# Fitting a minibinder to a bacterial DNA-binding protein

The surface we set out to cover was a largely hydrophobic stretch, formed by several helices and edged with charged and polar side chains. It belonged to our target, a DNA-binding protein from Gammaproteobacteria.

Target sequence: MSVSESISGKYGPLLSLQELAEILHRSPDGLRIALRGEQAYAKKLNSTKVKIGRRIYFSTPAIARLISDEFLGGVVNEAS

Starting binder, 94 residues: SVEAKDIIRLAFLLLEVFDGNKNFNIFMKLFLLYVLERKKYEKEVKNYSKKELEEVISFYNKKVKKELKDFPSKKLLKAVEKLIEALKEAAKEQ

Computed backbone of the complex, before any changes:
């Protein structure tokens, strides 16, 4: 099971700010403030945003892909 | 044993501090493979020299360990320590 599949299977397709804060062990307000910053991790998380109407979510598949792309790029997969 | 939420939490906690650091990227790659795809870990770890593995172990001891001081998952912390011991064994062979 890939990293992406392991993460995506645990959560629905979208995470609210509150759900993401719980995952990251932060308060929702603390996370909101951090996401306004210019730090690299904030930019990476913001890249997973999905706006549906006036509401903002974070795509669970995008988060999982971000982690896989960030660290597992260049790993040779088994022939399949 | 290691839960997906702890992996997400670890990744973003450490990205906050170490984004772009070579040894951080190697540490995370080997950790993710070690806990999620052990066969690929066994192949990938052999692509690093003894010196490179020792640098990752040193980076963990000097930089990463203190960032994980208050990490809320004992299971994840144990998995990290198991990885470090595995890296020490791999370095002896390479």
């Amino acid at each position: 099971m890939s990293v992406s599949e392991s993460i995506s299977g645990k959560y629905g397709p979208l995470l609210s700010l509150q759900e993401l804060a719980e995952i990251l062990h932060r308060s929702p307000d603390g996370l909101r403030i951090a996401l306004r910053g210019e730090q690299a991790y904030a930019k990476k998380l913001n890249s997973t945003k999905v706006k549906i109407g006036r509401r903002i979510y974070f795509s669970t598949p995008a988060i999982a892909r971000l982690i896989s792309d960030e660290f597992l790029g260049g790993v040779v997969n088994e022939a399949s | 044993s290691v839960e997906a939420k702890d992996i997400i939490r670890l990744a973003f906690l450490l990205l906050e501090v170490f984004d772009g650091n070579k040894n951080f990227n190697i540490f995370m790659k080997l950790f993710l493979l070690y806990v999620l795809e052990r066969k690929k870990y066994e192949k990938e770890v052999k692509n690093y020299s003894k010196k490179e593995l020792e640098e990752v172990i040193s980076f963990y001891n000097k930089k990463v360990k203190k960032e994980l001081k208050d990490f809320p998952s004992k299971k994840l912390l144990k998995a990290v320590e198991k990885l470090i011991e595995a890296l020490k064994e791999a370095a002896k062979e390479q």

Every structure and outcome here was computed, and no affinity was measured. The binder met the target mainly through its first two helices. All edits were made in the binder, and the residues they touched belong to the target.

## 1. Ala4Met and Leu32Val

We began with Ala4, which lay against the target's Ile7 and Lys10, and Leu32, which rested on its Phe71 and Leu72. Placing Ala4Met and Leu32Val in the starting design shifted predicted binding sharply for the worse. No reliable bound arrangement emerged. Methionine may have crowded its site, or valine may have fallen short of its partners.

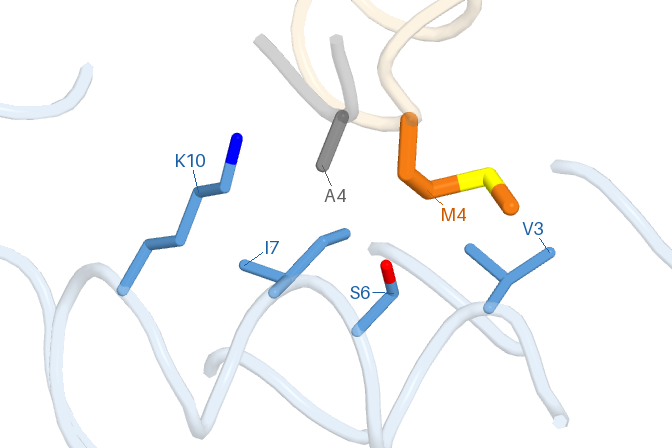
Ala4Met near the target's Val3, Ser6, Ile7 and Lys10, with the old side chain gray, the new one orange and target residues blue. Only one of the repeated predictions is pictured each time, with dashes for its possible hydrogen bonds; the discussion ignores those that don't recur across predictions.

## 2. Ala4Ile and Ile8Phe

Ala4Ile, again beside the target's Ile7 and Lys10, came with Ile8Phe, at a residue nestled among its Ile7, Ile23, Ile63 and Ile67. Introducing the pair greatly decreased predicted affinity, and the binder's placement became uncertain. Both edits added bulk, perhaps more than this already filled patch could take.

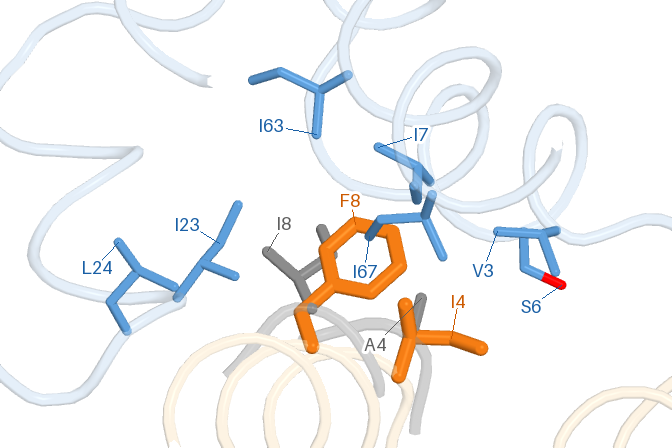
Ile8Phe and Ala4Ile, with target residues including Ile7, Ile23, Ile63 and Ile67.

## 3. Leu15Val and Glu16Asp

Leu15 touched the target's Lys44, Glu70 and Phe71, while Glu16 formed a salt bridge with its Arg26 and leaned on Tyr41. Between the starting design and the Leu15Val, Glu16Asp variant, the better predicted binder was the starting design, by far. The variant had no dependable docking. Each edit kept the chemistry but shortened the side chain, suggesting that reach mattered for at least one.

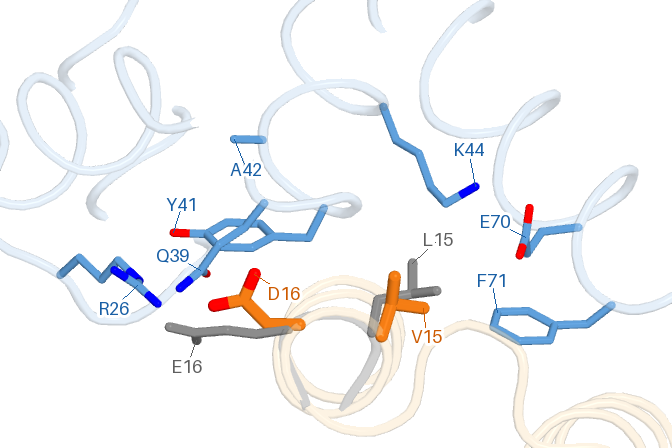
Leu15Val and Glu16Asp laid onto the earlier design's pose, near the target's Arg26, Tyr41, Lys44 and Phe71.

## 4. Phe12Gln and Leu15Glu

Phe12 sat among the target's Leu24, Tyr41, Leu45, Leu66 and Ile67, with Leu15 nearby on Lys44, Glu70 and Phe71. With Phe12Gln and Leu15Glu, modelled affinity sank far below that of the best design so far. No convincing complex formed. Burying polar groups against greasy ones is costly, and the new glutamate may also have been repelled by the target's Glu70.

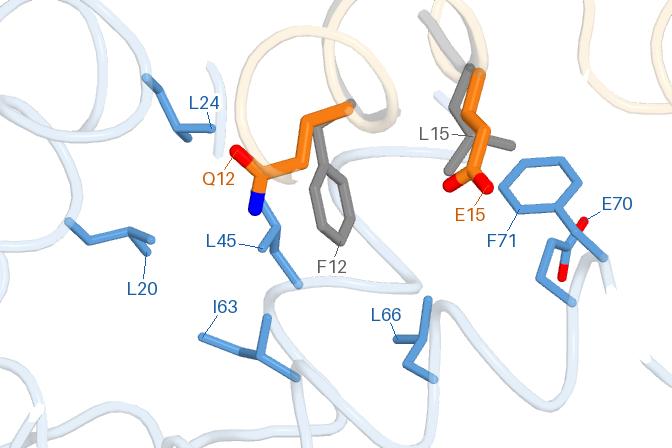
Phe12Gln and Leu15Glu laid onto the earlier design's pose, near the target's Leu24, Leu45, Glu70 and Phe71.

## 5. Ala11Gln and Phe12Leu

Ala11Gln changed a small residue facing the target's Ile67, and Phe12Leu replaced the ring lying between its Leu24, Tyr41 and their neighbors. This variant was expected to bind much less avidly than the best design so far. Its position could not be trusted. Leucine may have underfilled the pocket, or glutamine may have been too long and polar.

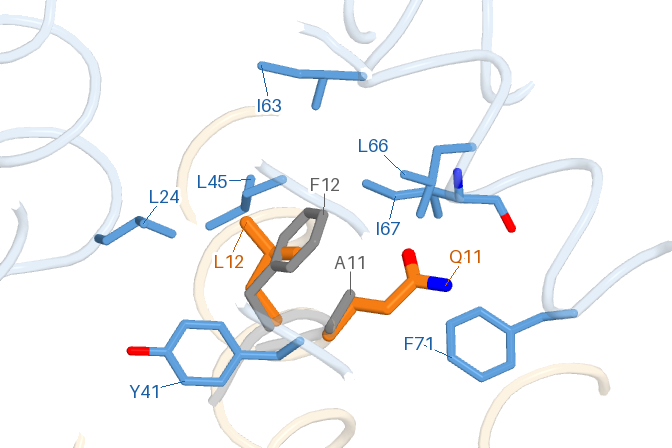
Phe12Leu and Ala11Gln laid onto the earlier design's pose, near the target's Leu24, Tyr41, Leu45 and Ile67.

## 6. Ala4Pro and Ala11Thr

Next came Ala4Pro, against the target's Ile7 and Lys10, and Ala11Thr, against its Ile67. What we got was a clear improvement in predicted binding, and both edits were carried forward.

Pro4 added a contact with the target's Ser6, and Thr11 with Phe71. Elsewhere, the binder's Ile8 lost Ile67, its Leu15 lost Glu70, and its Arg9 lost a hydrogen bond to the Glu22 backbone. Proline is often comfortable in a helix's first turn, and threonine adds only modest bulk, so either could have helped.

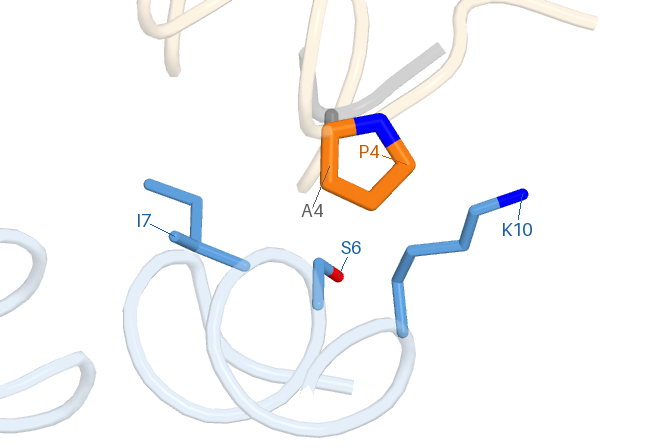
Ala4Pro beside the target's Ser6, Ile7 and Lys10.

## 7. Ile7Glu and Glu37Asp

The binder's Ile7 only grazed the target's Ile7, and Glu37, in a loop, brushed the target's Met1, Ser2, Val3 and Val76. Adding Ile7Glu and Glu37Asp moved predicted binding steeply downward, leaving no credible bound structure. Such faint contacts did not explain the loss, although Ile7 might have supported the binder's own fold.

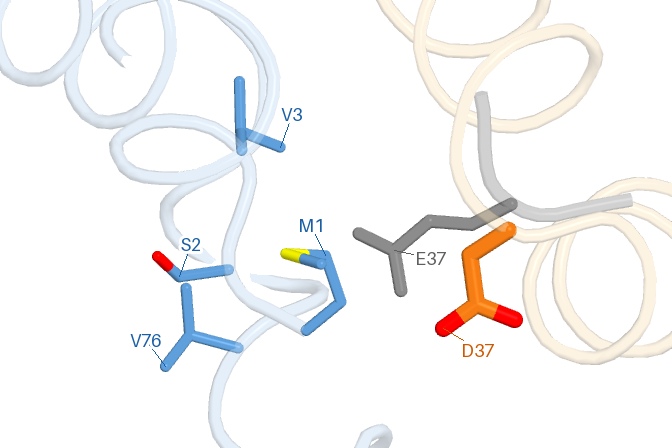
Glu37Asp near the target's Met1, Ser2, Val3 and Val76.

## 8. Arg9His and Val17Lys

Arg9 hydrogen-bonded to the backbone of the target's Ile23 and lay along Leu24 and His25. Val17 had no lasting target contact. Introducing Arg9His and Val17Lys greatly increased predicted affinity, and this variant became the best design so far.

His9 stayed against Leu24 and His25 but bonded to the Leu24 backbone instead, and the binder's Glu37 gained contact with Val3. The compact ring may have suited this edge better than a long, flexible arginine. Lys17 stayed off the interface, though an indirect contribution remained possible.

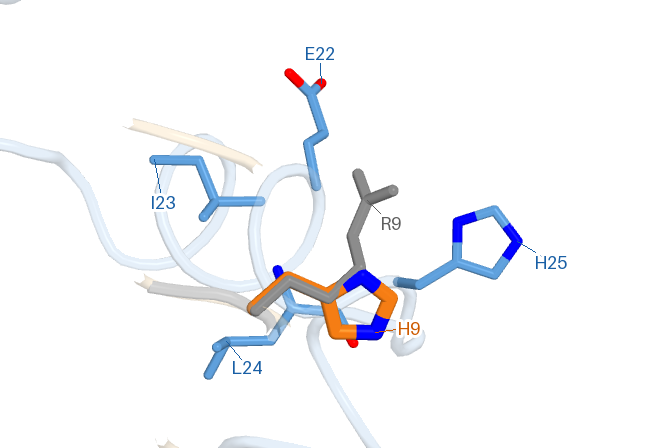
Arg9His beside the target's Glu22, Ile23, Leu24 and His25.

## 9. Leu15Met and Glu37Gln

By now Leu15 rested only on the target's Phe71, and Glu37 on its Ser2 and Val3. Of the best design so far and the Leu15Met, Glu37Gln variant, neither was the clearly better predicted binder, so the edits were not kept. Met15 also reached Tyr41 and Lys44, while Gln37 retained Val3 and hydrogen-bonded to the Met1 backbone. These exchanges at the rim apparently added little.

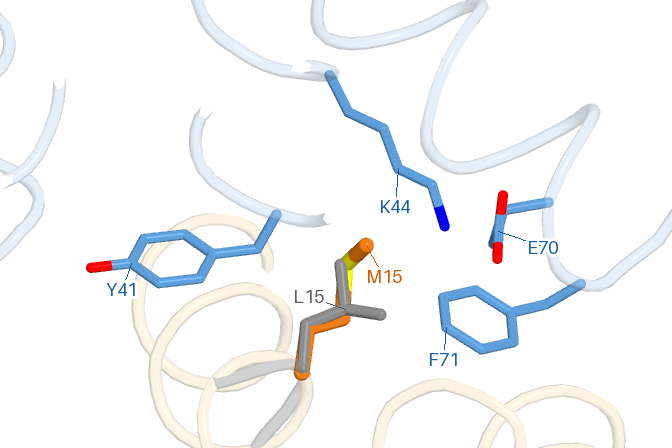
Leu15Met near the target's Tyr41, Lys44, Glu70 and Phe71.

## 10. Leu15Met and Leu76Val

Leu15Met, at the contact with the target's Phe71, was paired with Leu76Val, in the fifth helix and without a steady target partner. Modelled affinity stayed about level with the best design so far. Met15 touched Tyr41 and Phe71, and Val76 remained out of contact. Methionine, similar in size and hydrophobic, seemed simply to do leucine's job.

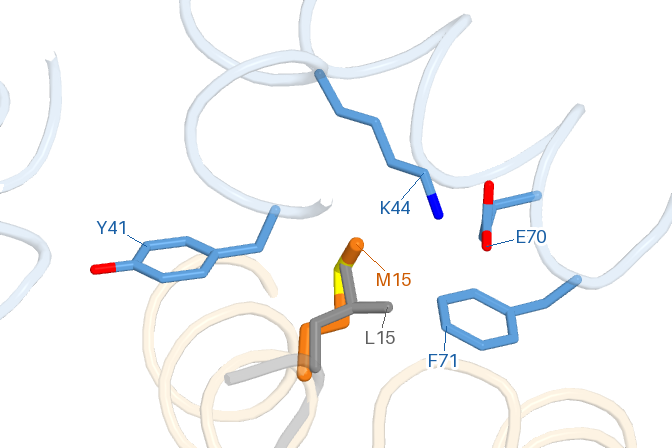
Leu15Met with the target's Tyr41, Lys44, Glu70 and Phe71.

## 11. Phe12Ile and Leu15Phe

Phe12Ile took the ring from the pocket of the target's Leu24, Tyr41, Leu45, Leu66 and Ile67, and Leu15Phe put one where leucine met Phe71. The variant was expected to bind far less avidly than the best design so far.

Ile12 no longer reached Leu66 or Ile67. Phe15 left Phe71 for Tyr41, Lys44 and Glu70, and the binder's Asp19 lost its salt bridge to Lys44. A ring at position 15 apparently could not make up for a partly emptied pocket, and may itself have disturbed the rim.

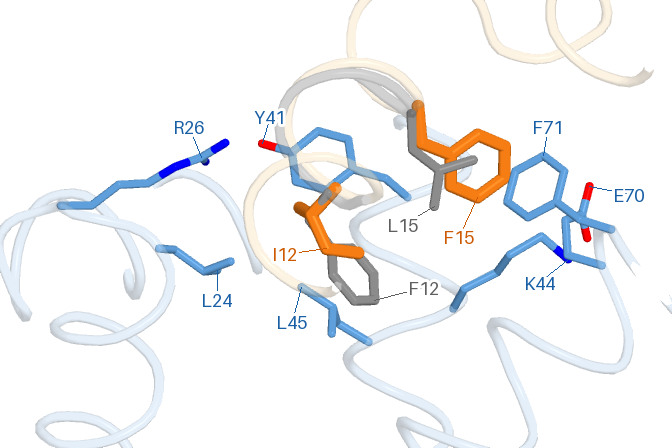
Phe12Ile and Leu15Phe, with target residues including Leu24, Tyr41, Lys44 and Phe71.

## 12. His9Arg and Thr11Val

His9Arg restored arginine where histidine bonded to the target's Leu24 backbone and touched His25. Thr11Val removed a hydroxyl beside its Ile67 and Phe71. The result was a steep decline in predicted binding.

Arg9 bonded to the Glu22 and Ile23 backbone, Val11 kept threonine's partners, and the binder's Lys29 lost Val75. Since Lys17 was still present, this pointed toward histidine as the source of the earlier gain, though losing the hydroxyl could also have mattered.

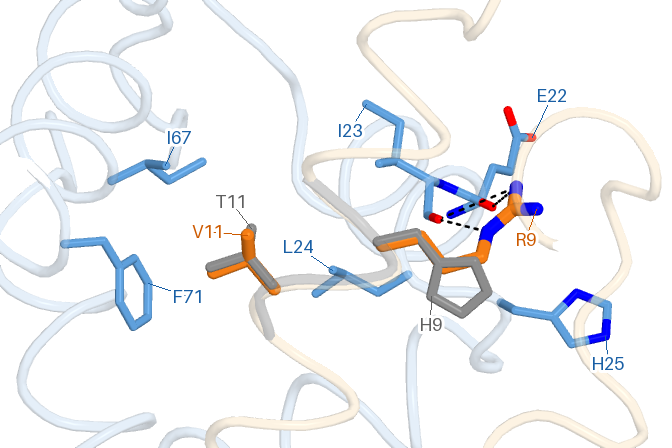
His9Arg and Thr11Val, with target residues including Ile23, Leu24, His25, Ile67 and Phe71.

## 13. Lys29Trp and Glu37His

Lys29, in the second helix, lay along the target's Leu72 and Val75, and Glu37 met its Ser2 and Val3. Placing Lys29Trp and Glu37His in the best design so far shifted predicted binding unfavorably.

Trp29 spread over Phe71, Leu72, Gly73 and Gly74, while His37 only skimmed Met1. Contacts appeared elsewhere, including a hydrogen bond from the binder's Asn25 to the Glu70 backbone. But the binder's Leu32 and Leu33 both lost Leu72, and Leu33 lost Val75, suggesting that the bulky ring had displaced useful packing.

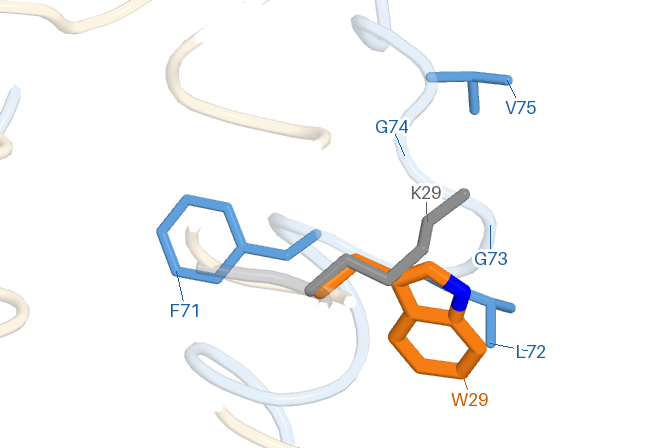
Lys29Trp beside the target's Phe71, Leu72, Gly73, Gly74 and Val75.

## 14. Leu15Met and Lys63Glu

Leu15Met, facing the target's Phe71, came with Lys63Glu, a charge reversal in the fourth helix, clear of the target. Introducing them left predicted affinity essentially unchanged. Met15 touched Tyr41 and Phe71, and the binder's Glu37 lost Ser2. Glu63 found no partner, which probably explained why its charge mattered little.

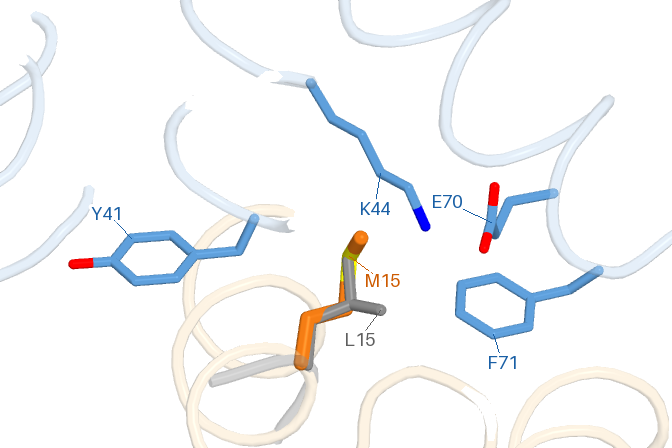
Leu15Met shown with the target's Tyr41, Lys44, Glu70 and Phe71.

## 15. Leu15Met and Lys62Asn

Here Leu15Met, over the target's Phe71, joined Lys62Asn, at another fourth-helix position lacking a steady contact. Between this variant and the best design so far, the predictions had no real preference. Asn62 stayed off the target, while Met15 touched Tyr41, Lys44, Glu70 and Phe71. Touching more residues did not necessarily mean a better fit.

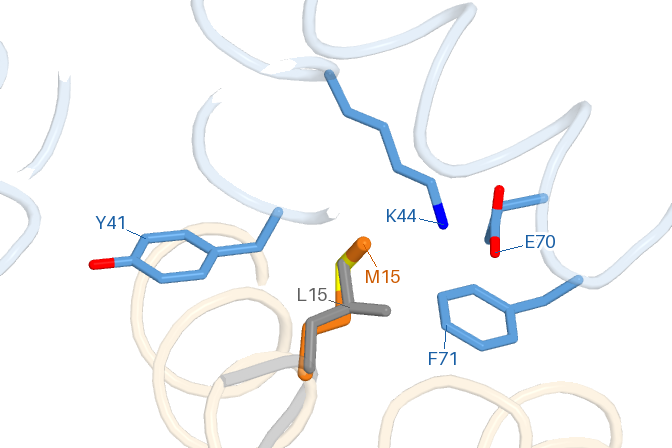
Leu15Met alongside the target's Tyr41, Lys44, Glu70 and Phe71.

## 16. Leu15Met and Tyr60Ile

Tyr60Ile changed a fourth-helix residue with no regular target partner, and Leu15Met again replaced the leucine on the target's Phe71. Computed affinity remained roughly level with the best design so far. Met15 met Tyr41, Lys44 and Phe71, and Ile60 made no steady contact. With similar results beside different companions, methionine looked like an even trade for leucine.

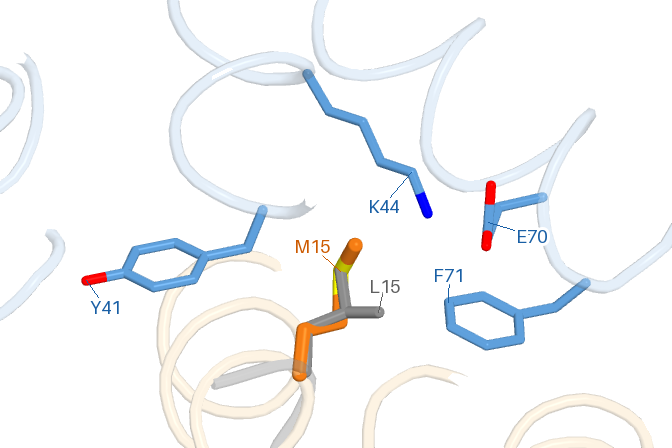
Leu15Met and the target's Tyr41, Lys44, Glu70 and Phe71.

## The design and its target

The overall best was variant 8, carrying Ala4Pro, Arg9His, Ala11Thr and Val17Lys. It was predicted to bind far better than the start, with a confidently modelled interface.

Final binder: SVEPKDIIHLTFLLLEKFDGNKNFNIFMKLFLLYVLERKKYEKEVKNYSKKELEEVISFYNKKVKKELKDFPSKKLLKAVEKLIEALKEAAKEQ

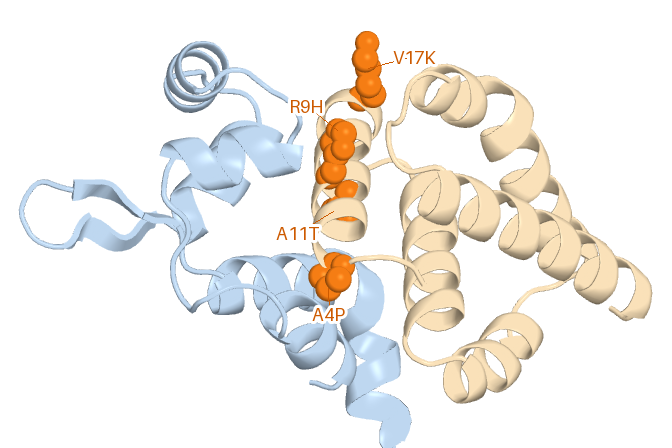
The final complex, with the target pale blue, the binder pale orange and side chains that differ from the start as orange spheres.

So what did this target want? The predictions favored a hydrophobic center on the binder's first helix: Phe12 in the pocket around the target's Leu24, Tyr41 and Leu66, Ile8 against its Ile7, Ile23 and Ile63, and leucine or methionine at position 15 on Phe71. They favored compact Pro4 and Thr11 beside that center, and His9 bonding to the target's Leu24 backbone.

The favored design also kept salt bridges from Glu16 and Asp19 to the target's Arg26 and Lys44. Its second helix covered the target's Phe71, Leu72 and Val75 with Phe24, Met28, Leu32, Leu33 and the slender Lys29.

Because edits came in pairs, the warnings were provisional. The predictions disfavored variants with smaller or polar residues at position 12, large ones at 4, 8 or 29, shortened side chains at 15, 16 or 32, or acidic ones at 7 or 15.